The surface this binder covers is mostly helical, with hydrophobic side chains lying among charged and polar ones. It belongs to an antibiotic biosynthesis monooxygenase family protein from Tahibacter, and the sequence may represent just one domain. The binder is a 79-residue minibinder that lays two helices against it.

Target sequence: MSADGEIHITIWEFQVPEEHREAFEKHYGPNGTWAALFRRGEGHLGTSLLRNTDAPGRYFTIDRWQSESHYAAFRQAYATQYQAIDQICEELTAGEHHIGTFIDIQ

Starting binder: EKEIKEKGKKSKKTKKNSSIKTIIRKMIKAIRAFLRKFFNDDDDHDDDDKVEDIVAFLDLMIDMFRPVIRKLRRMRKQQ

Predicted starting complex, target first:
């Protein structure tokens, strides 16, 4: 990987009630609804879903993008569809927190 | 004249209990957004990609219907 390709990572944290965890894991996982949307964006490299072992119902999503520009282009191109899916999916969660966007230092 | 007692405006008022009307309205909005993108986009995506997008969207709608039905059943029994 050349120095020009700074991988950008977005991380979100979620609190999910027990009754919604099965659906949440299905739709937020690497083969779920969000990953399918993100896959439409050039430069999306994949989605990881992490479940906290010590606090059931606490999850993190990690999305990797080839660059900040790829991520920005996706946000612009798919903003309406993103928002529509987001307002539905927020019914699955009790809390959502944007941890941030990071550069993967190699 | 706006009362001065703003005592209830704490920021942790994250309402988690959306009404059934609100949930259905959100679902309709999501369906409209999906259909607009699917039909009006000049996108040359592979047919297999389009099918996967439809399946993922439909799976989300199905999973949202379950809690709506459960809420409706509870409301009828509480009359």
């Amino acid at each position: 990987m050349s120095a020009d390709g700074e991988i950008h990572i977005t991380i979100w944290e979620f609190q999910v009630p027990e009754e919604h965890r099965e659906a949440f894991e299905k739709h937020y996982g690497p083969n779920g609804t969000w990953a399918a949307l993100f896959r439409r964006g050039e430069g999306h490299l994949g989605t990881s879903l992490l479940r906290n072992t010590d606090a059931p119902g606490r999850y993190f999503t990690i999305d990797r993008w080839q660059s900040e520009s790829h991520y920005a282009a996706f946000r612009q191109a798919y903003a309406t569809q993103y928002q529509a899916i987001d307002q539905i999916c927020e019914e699955l969660t009790a809390g959502e927190h944007h941890i941030g966007t990071f550069i993967d230092i190699q | 004249e706006k009362e001065i007692k703003e005592k209830g405006k704490k920021s942790k008022k994250t309402k988690k209990n959306s009404s059934i009307k609100t949930i259905i309205r959100k679902m309709i909005k999501a369906i409209r957004a999906f259909l607009r993108k699917f039909f009006n986009d000049d996108d040359d995506h592979d047919d297999d990609d389009k099918v996967e997008d439809i399946v993922a969207f439909l799976d989300l709608m199905i999973d949202m219907f379950r809690p709506v039905i459960r809420k409706l059943r509870r409301m009828r029994k509480q009359q």

All structures and binding changes here are computed predictions, and none is a measurement. Mutations are always in the binder. Each mutant is made from, and compared with, the parent sequence, meaning the best design so far.

Q: Binder A30, in the first helix, rests on target I88. Binder D63, in the second, touches target A23, forms a salt bridge with target K26 and hydrogen-bonds to target H27. Does A30W+D63T gain or lose affinity?

A: It is predicted to lose affinity, and no reliable bound structure emerges. Tryptophan may be too bulky for the alanine's place, and threonine gives up the charge that suits a neighboring lysine. Either could be responsible.

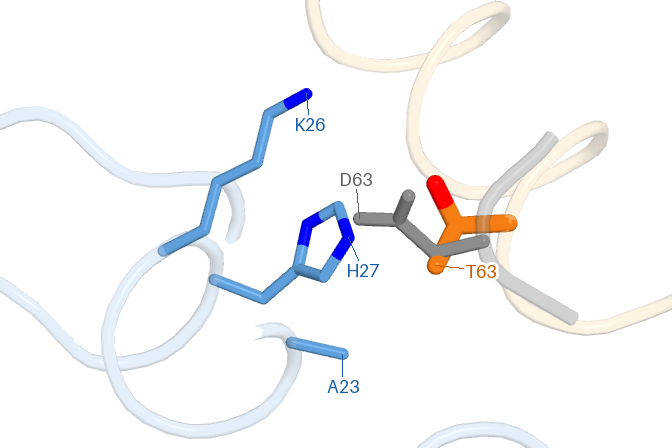
D63T near target A23, K26 and H27, with the old side chain gray, the new one orange and target residues blue. Only one of the repeated predictions is pictured each time, with dashes for its possible hydrogen bonds; the discussion ignores those that don't recur across predictions.

Q: Binder K26, in the first helix, lies against target Q87 and pairs with target E90 and E91. Loop residue H45 has no lasting contact. Is K26Y+H45K tolerated without loss of affinity?

A: No, predicted affinity falls, and the binder's placement becomes uncertain. Removing a positive charge beside the glutamates is the likelier cause, though it is not tested alone.

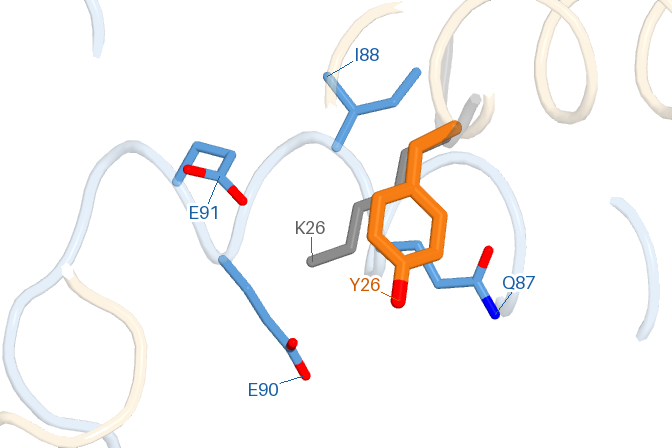
K26Y beside target Q87, I88, E90 and E91.

Q: Binder M27 touches target I88, binder M64 covers target I88, E91 and L92, and loop residue K16 has no regular partner. What does K16L+M27H+M64N do to binding?

A: It impairs predicted binding, leaving no trustworthy complex. Both methionines become more polar residues, which probably make a poor cover for the target's exposed isoleucine and leucine.

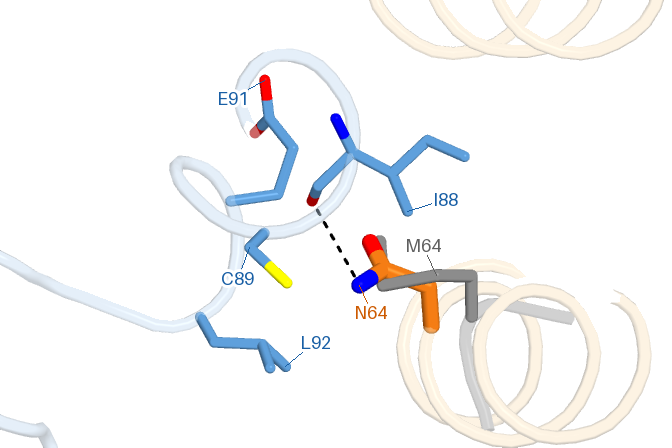
M64N with target I88, C89, E91 and L92.

Q: Binder L60, in the second helix, sits against target H27, I88 and C89, while binder K26 pairs with the target's glutamates. Does K26L+L60W gain or lose affinity?

A: A loss is predicted, with no dependable docking. Leucine cannot form the lysine's salt bridges, and tryptophan may crowd the site that L60 fills.

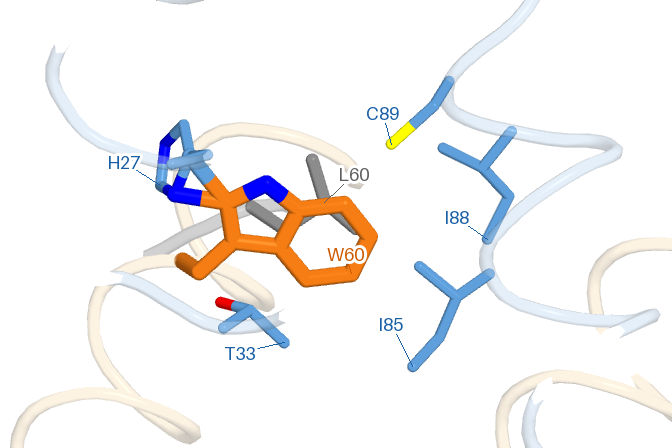
L60W among target H27, T33, I85, I88 and C89.

Q: In the binder's first helix, K29 touches target Q87, K37 touches target Q81, and F34 has no steady contact. Is K29R+F34L+K37I tolerated?

A: Yes, with predicted affinity about unchanged, so the parent sequence stays. The binder shifts: R29 hydrogen-bonds to target Q87, L34 meets target I85, and I37 reaches target L37 and R40. Meanwhile binder L60 and M61 leave target I88, so gains and losses may cancel.

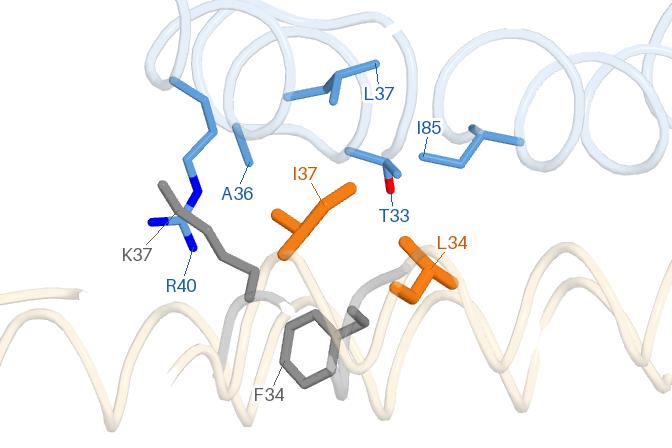
K37I and F34L near target T33, A36, L37, R40 and I85, with the old binder superimposed on the new pose.

Q: Binder K37 contacts target Q81, L60 contacts target H27, I88 and C89, and D63 bonds with target K26 and H27. What does K37Y+L60Q+D63E do to binding?

A: Modelled binding weakens, and no clear arrangement is found. Glutamine puts a polar group against a largely hydrophobic spot, and glutamate keeps the charge but may reach too far. The tyrosine's share is unknown.

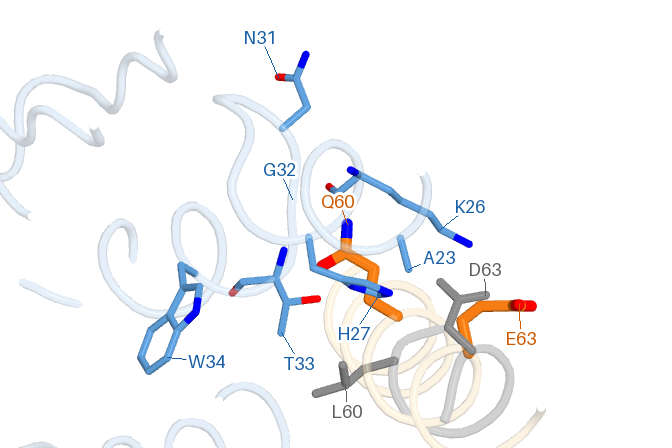
L60Q and D63E near target A23, K26, H27 and T33, with the mutant overlaid on the earlier pose.

Q: Binder K26 pairs with target E90 and E91, A56 grazes target T33 and A36, and M61 leans on target I88. Does K26I+A56S+M61W gain or lose affinity?

A: It is expected to lose affinity, and its position on the target is unresolved. Position 26 again loses its charge, although the added bulk at 61 or the hydroxyl at 56 could also matter.

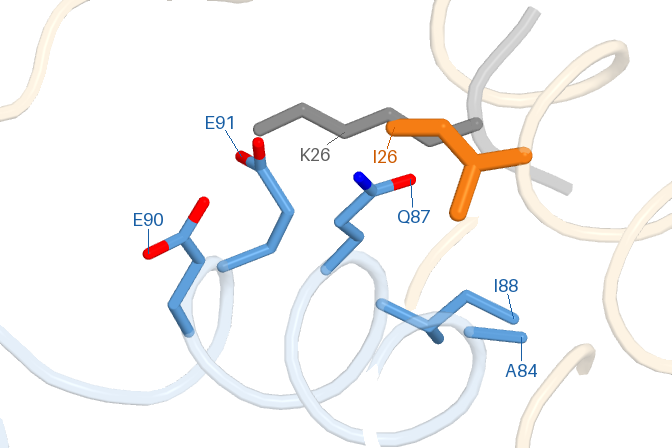
K26I facing target A84, Q87, I88, E90 and E91.

Q: Binder D63 bonds with target K26 and H27, and its neighbor M64 lies over target I88, E91 and L92. Is D63E+M64Y tolerated?

A: No, affinity is predicted to drop, without a credible bound structure. Both side chains grow, and a rigid ring may not follow the surface as flexible methionine can.

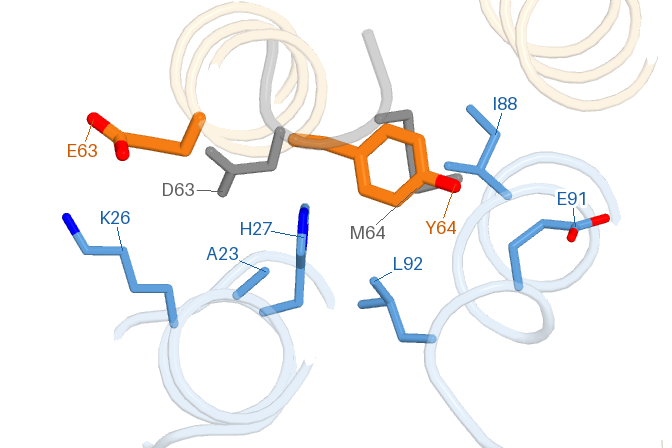
M64Y and D63E with target A23, K26, H27, I88, E91 and L92.

Q: Binder K29 touches target Q87, and binder A30 touches target I88. What does K29I+A30R do to binding?

A: It impairs computed binding, and the complex cannot be placed with confidence. Arginine, like tryptophan earlier, is far larger than alanine, which suggests little room at position 30. K29I may contribute too.

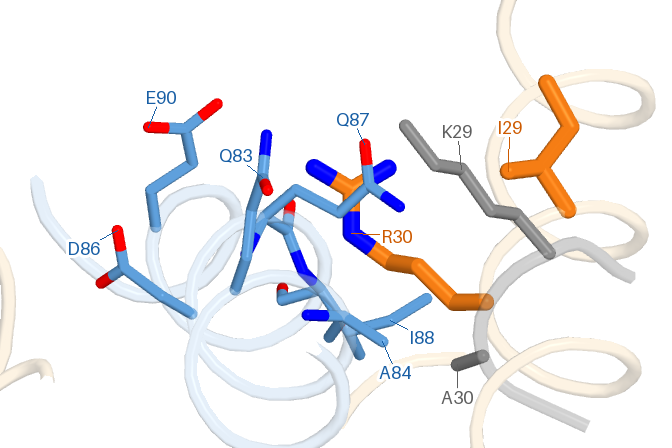
A30R and K29I near target Q83, A84, Q87 and I88, with the mutant overlaid on the earlier pose.

Q: Binder K26 pairs with target E90 and E91, K37 touches target Q81, and loop residue D43 has no stable contact. Does K26R+K37A+D43E gain or lose affinity?

A: Neither; predicted affinity is roughly conserved, and the mutations are not kept. In a shifted pose, R26 retains the salt bridge to target E91, A37 touches target T80 and Q81, and E43 stays free. Keeping a positive charge may be why this replacement at 26 is tolerated.

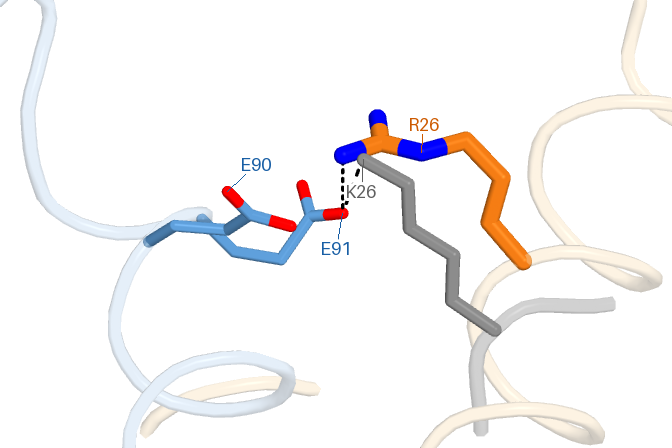
K26R beside target E90 and E91, with the old binder superimposed on the new pose.

Q: Binder I23 rests against target E91, M64 covers target I88, E91 and L92, and D43 has no steady partner. Is I23M+D43E+M64Y tolerated?

A: No, modelled affinity is lost, and no convincing complex forms. D43E has just appeared in a neutral mutant, whereas M64Y has now appeared in two weaker ones. That casts suspicion on the tyrosine without clearing I23M.

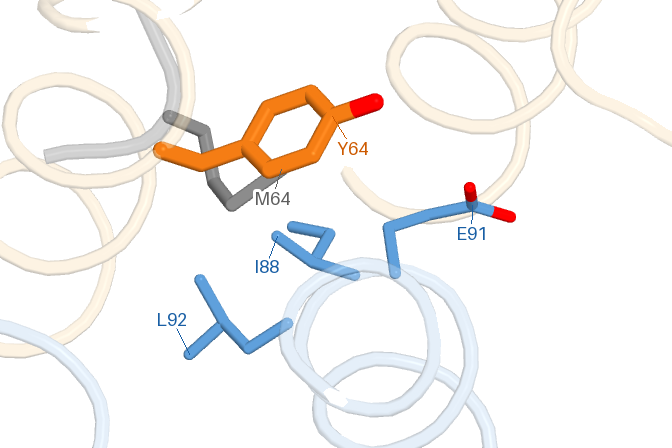
M64Y against target I88, E91 and L92.

Q: Binder K12, in the loop before the first helix, has no lasting contact, and P67, in the second helix, touches target H20. What does K12R+P67I do to binding?

A: It greatly enhances predicted binding, and this mutant becomes the parent sequence. R12 forms a salt bridge with target E13 and both lies against and hydrogen-bonds to target H97. Binder K13 and K15 also reach target E90, although binder K26 loses its bridge there. I67 keeps the H20 contact. Arginine may help anchor the loop, and replacing proline may steady the helix by restoring a backbone hydrogen bond, but the two effects cannot be separated.

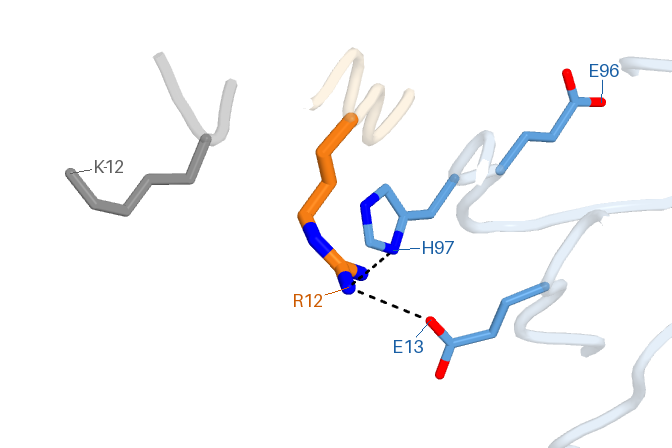
K12R with target E13, E96 and H97, the old binder superimposed on the new pose.

Q: Binder K13 now pairs with target E90 and makes a backbone hydrogen bond with target E96. K37 brushes target Y78 and Q81, and D53, in the second helix, forms a salt bridge with target R40. Does K13P+K37A+D53L gain or lose affinity?

A: It gains predicted affinity, and all three mutations are carried forward. L53 settles on target A36, L37 and R40, A37 touches target Q81, and P13 only skims target A94. Binder A30 and F34 pick up target A84 and Q81, respectively, while R12 loses target E13. Covering a hydrophobic patch with leucine plausibly outweighs an exposed salt bridge, though D53L is not tested alone.

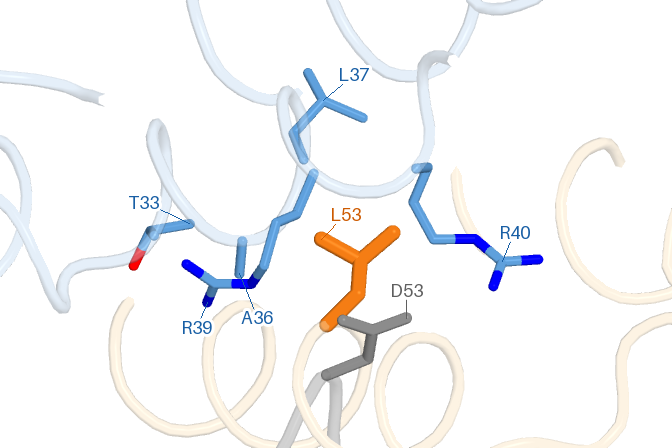
D53L among target T33, A36, L37, R39 and R40.

Q: Binder T14 grazes target A94, K26 engages target Q87 and pairs with target E91, and L60 sits on target H27, I88 and C89. Is T14I+K26Q+L60H tolerated?

A: No, predicted affinity declines. I14 still only grazes target A94, and Q26 touches target Q87 but has no salt bridge. H60 keeps target H27 and hydrogen-bonds to target T33, yet leaves I88 and C89. The new bond apparently does not repay the lost charge pair and hydrophobic contact.

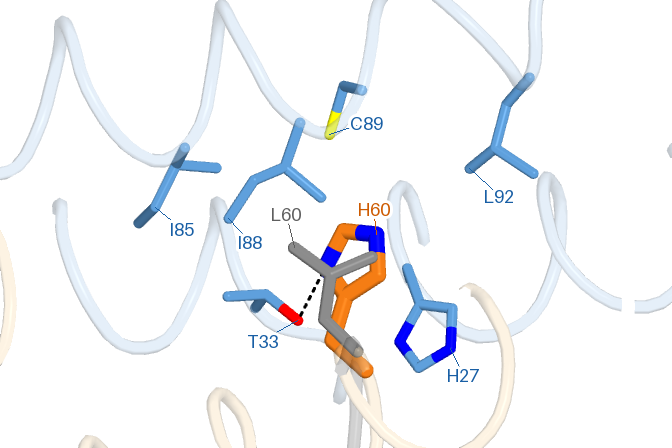
L60H among target H27, T33, I85, I88, C89 and L92.

Q: Binder K9, in the loop, and R25, in the first helix, have no regular partners, while R74, in the second helix, pairs with target E19. What does K9F+R25S+R74E do to binding?

A: It leaves predicted binding about unchanged and is not adopted. F9 meets target H98, while S25 and E74 make no lasting contact. These peripheral interactions may be minor or may offset each other.

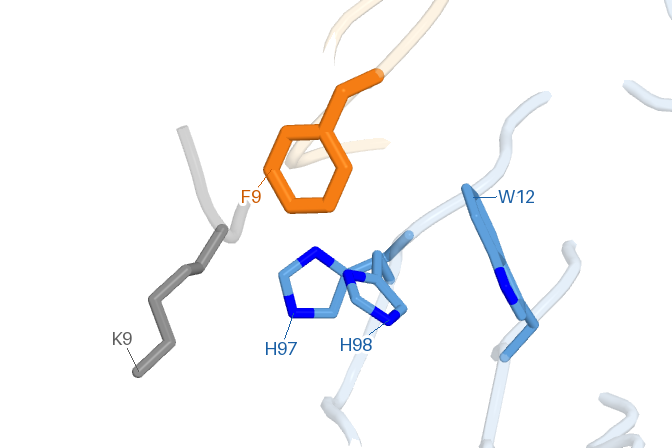
K9F near target W12, H97 and H98, with the old binder superimposed on the new pose.

Q: In the parent sequence, R12 now pairs with target E96. Binder K15 hydrogen-bonds to target T93 and the backbone of E90, and lies against target A94. Does R12Y+K15F gain or lose affinity?

A: Neither; computed affinity is about the same, and the parent sequence stands. Y12 has no steady partner, and F15 hardly reaches target A94. The contacts do not explain why losing those bonds costs so little, which cautions against crediting R12 for the earlier gain.

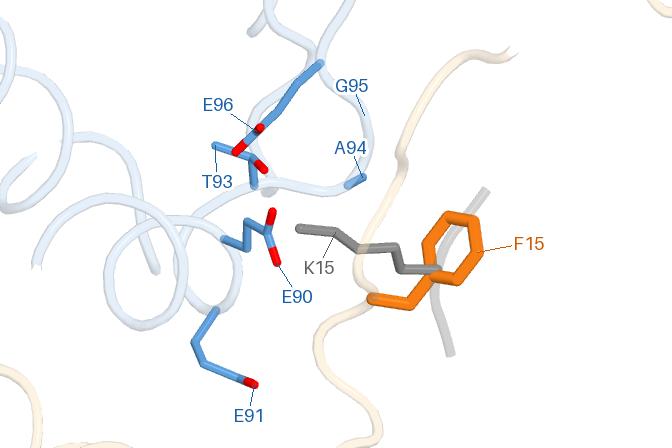
K15F beside target E90, E91, T93, A94, G95 and E96.

Q: In the binder's second helix, D49 lightly touches target R39 and R40, and R66 sits near the like charge of target K26. Is D49Q+R66I tolerated?

A: Yes, with predicted affinity essentially unchanged, so it is set aside. Q49 remains marginal, I66 has no stable contact, and binder E52 gains target A36. Any repulsion from R66 seems small, or its relief is offset by D49Q.

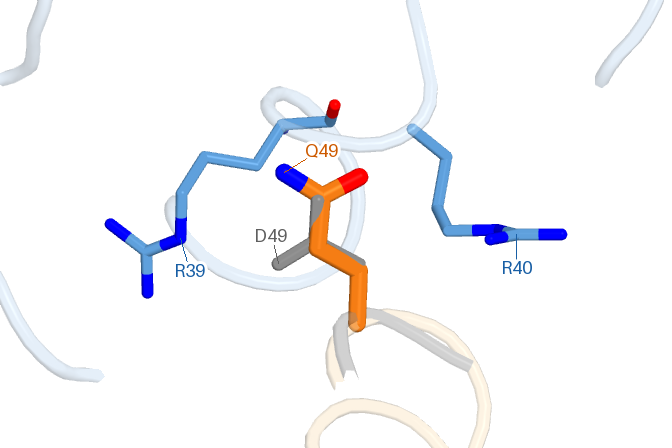
D49Q near target R39 and R40.

Q: Binder S11 and N17, in the loop, and F38, in the first helix, all lack steady contacts. What does S11D+N17P+F38M do to binding?

A: It enhances predicted binding, and all three mutations are kept. Only M38 reaches the target, at Q81. Binder R12, A30 and M64 gain contact with target H97, Q87 and L92, respectively. Methionine may fit the interface edge better, and proline may stiffen the loop, but neither is tested alone.

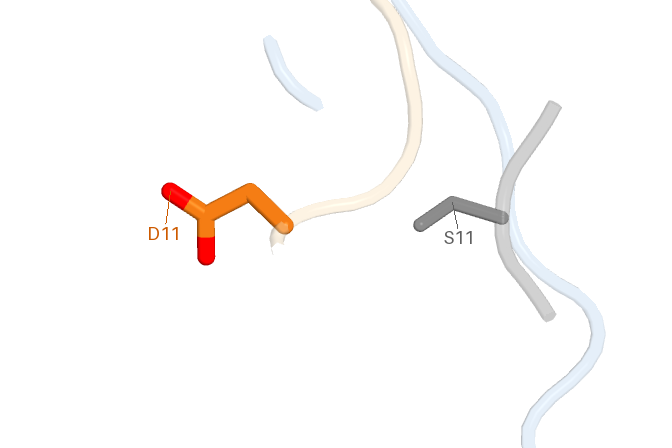
S11D, with the old binder superimposed on the new pose and no target residue close enough to draw.

That mutant is the best design overall. It carries S11D+K12R+K13P+N17P+K37A+F38M+D53L+P67I, has a confidently modelled interface, and is predicted to bind far better than the starting binder.

Final binder: EKEIKEKGKKDRPTKKPSSIKTIIRKMIKAIRAFLRAMFNDDDDHDDDDKVELIVAFLDLMIDMFRIVIRKLRRMRKQQ

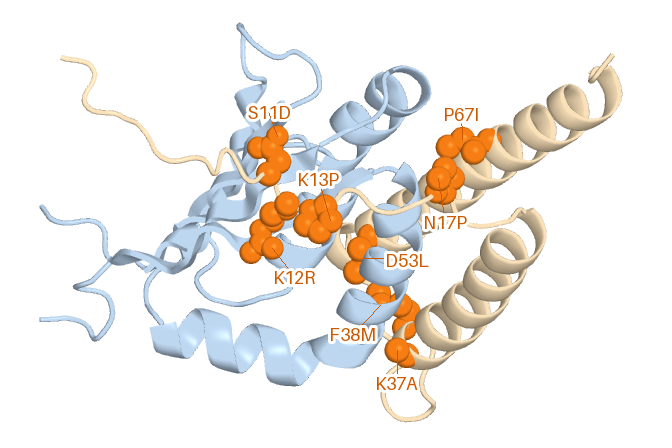
The final complex, with the target pale blue, the binder pale orange and side chains that differ from the start as orange spheres.

Because the mutations come in groups, each single-position preference is an inference. The predictions favor a hydrophobic center over target I88, C89 and L92, supplied by binder M27, L60, M61 and M64, with a small alanine at 30. Around it they favor matched charges: lysine or arginine at binder 26 for target E91, and aspartate at 63 for target K26 and H27.

Toward the edges, the favored designs have leucine at binder 53 over target A36, L37 and R40, alanine at 37 and methionine at 38 beside target Q81, and isoleucine in place of proline at 67 against target H20. The binder's loop reaches the target strand from A94 to H97, but its side chains at 12 and 15 appear replaceable. The predictions argue against an uncharged residue at 26, a large one at 30, replacing the aspartate at 63, and polar or bulky aromatic substitutes in the hydrophobic center.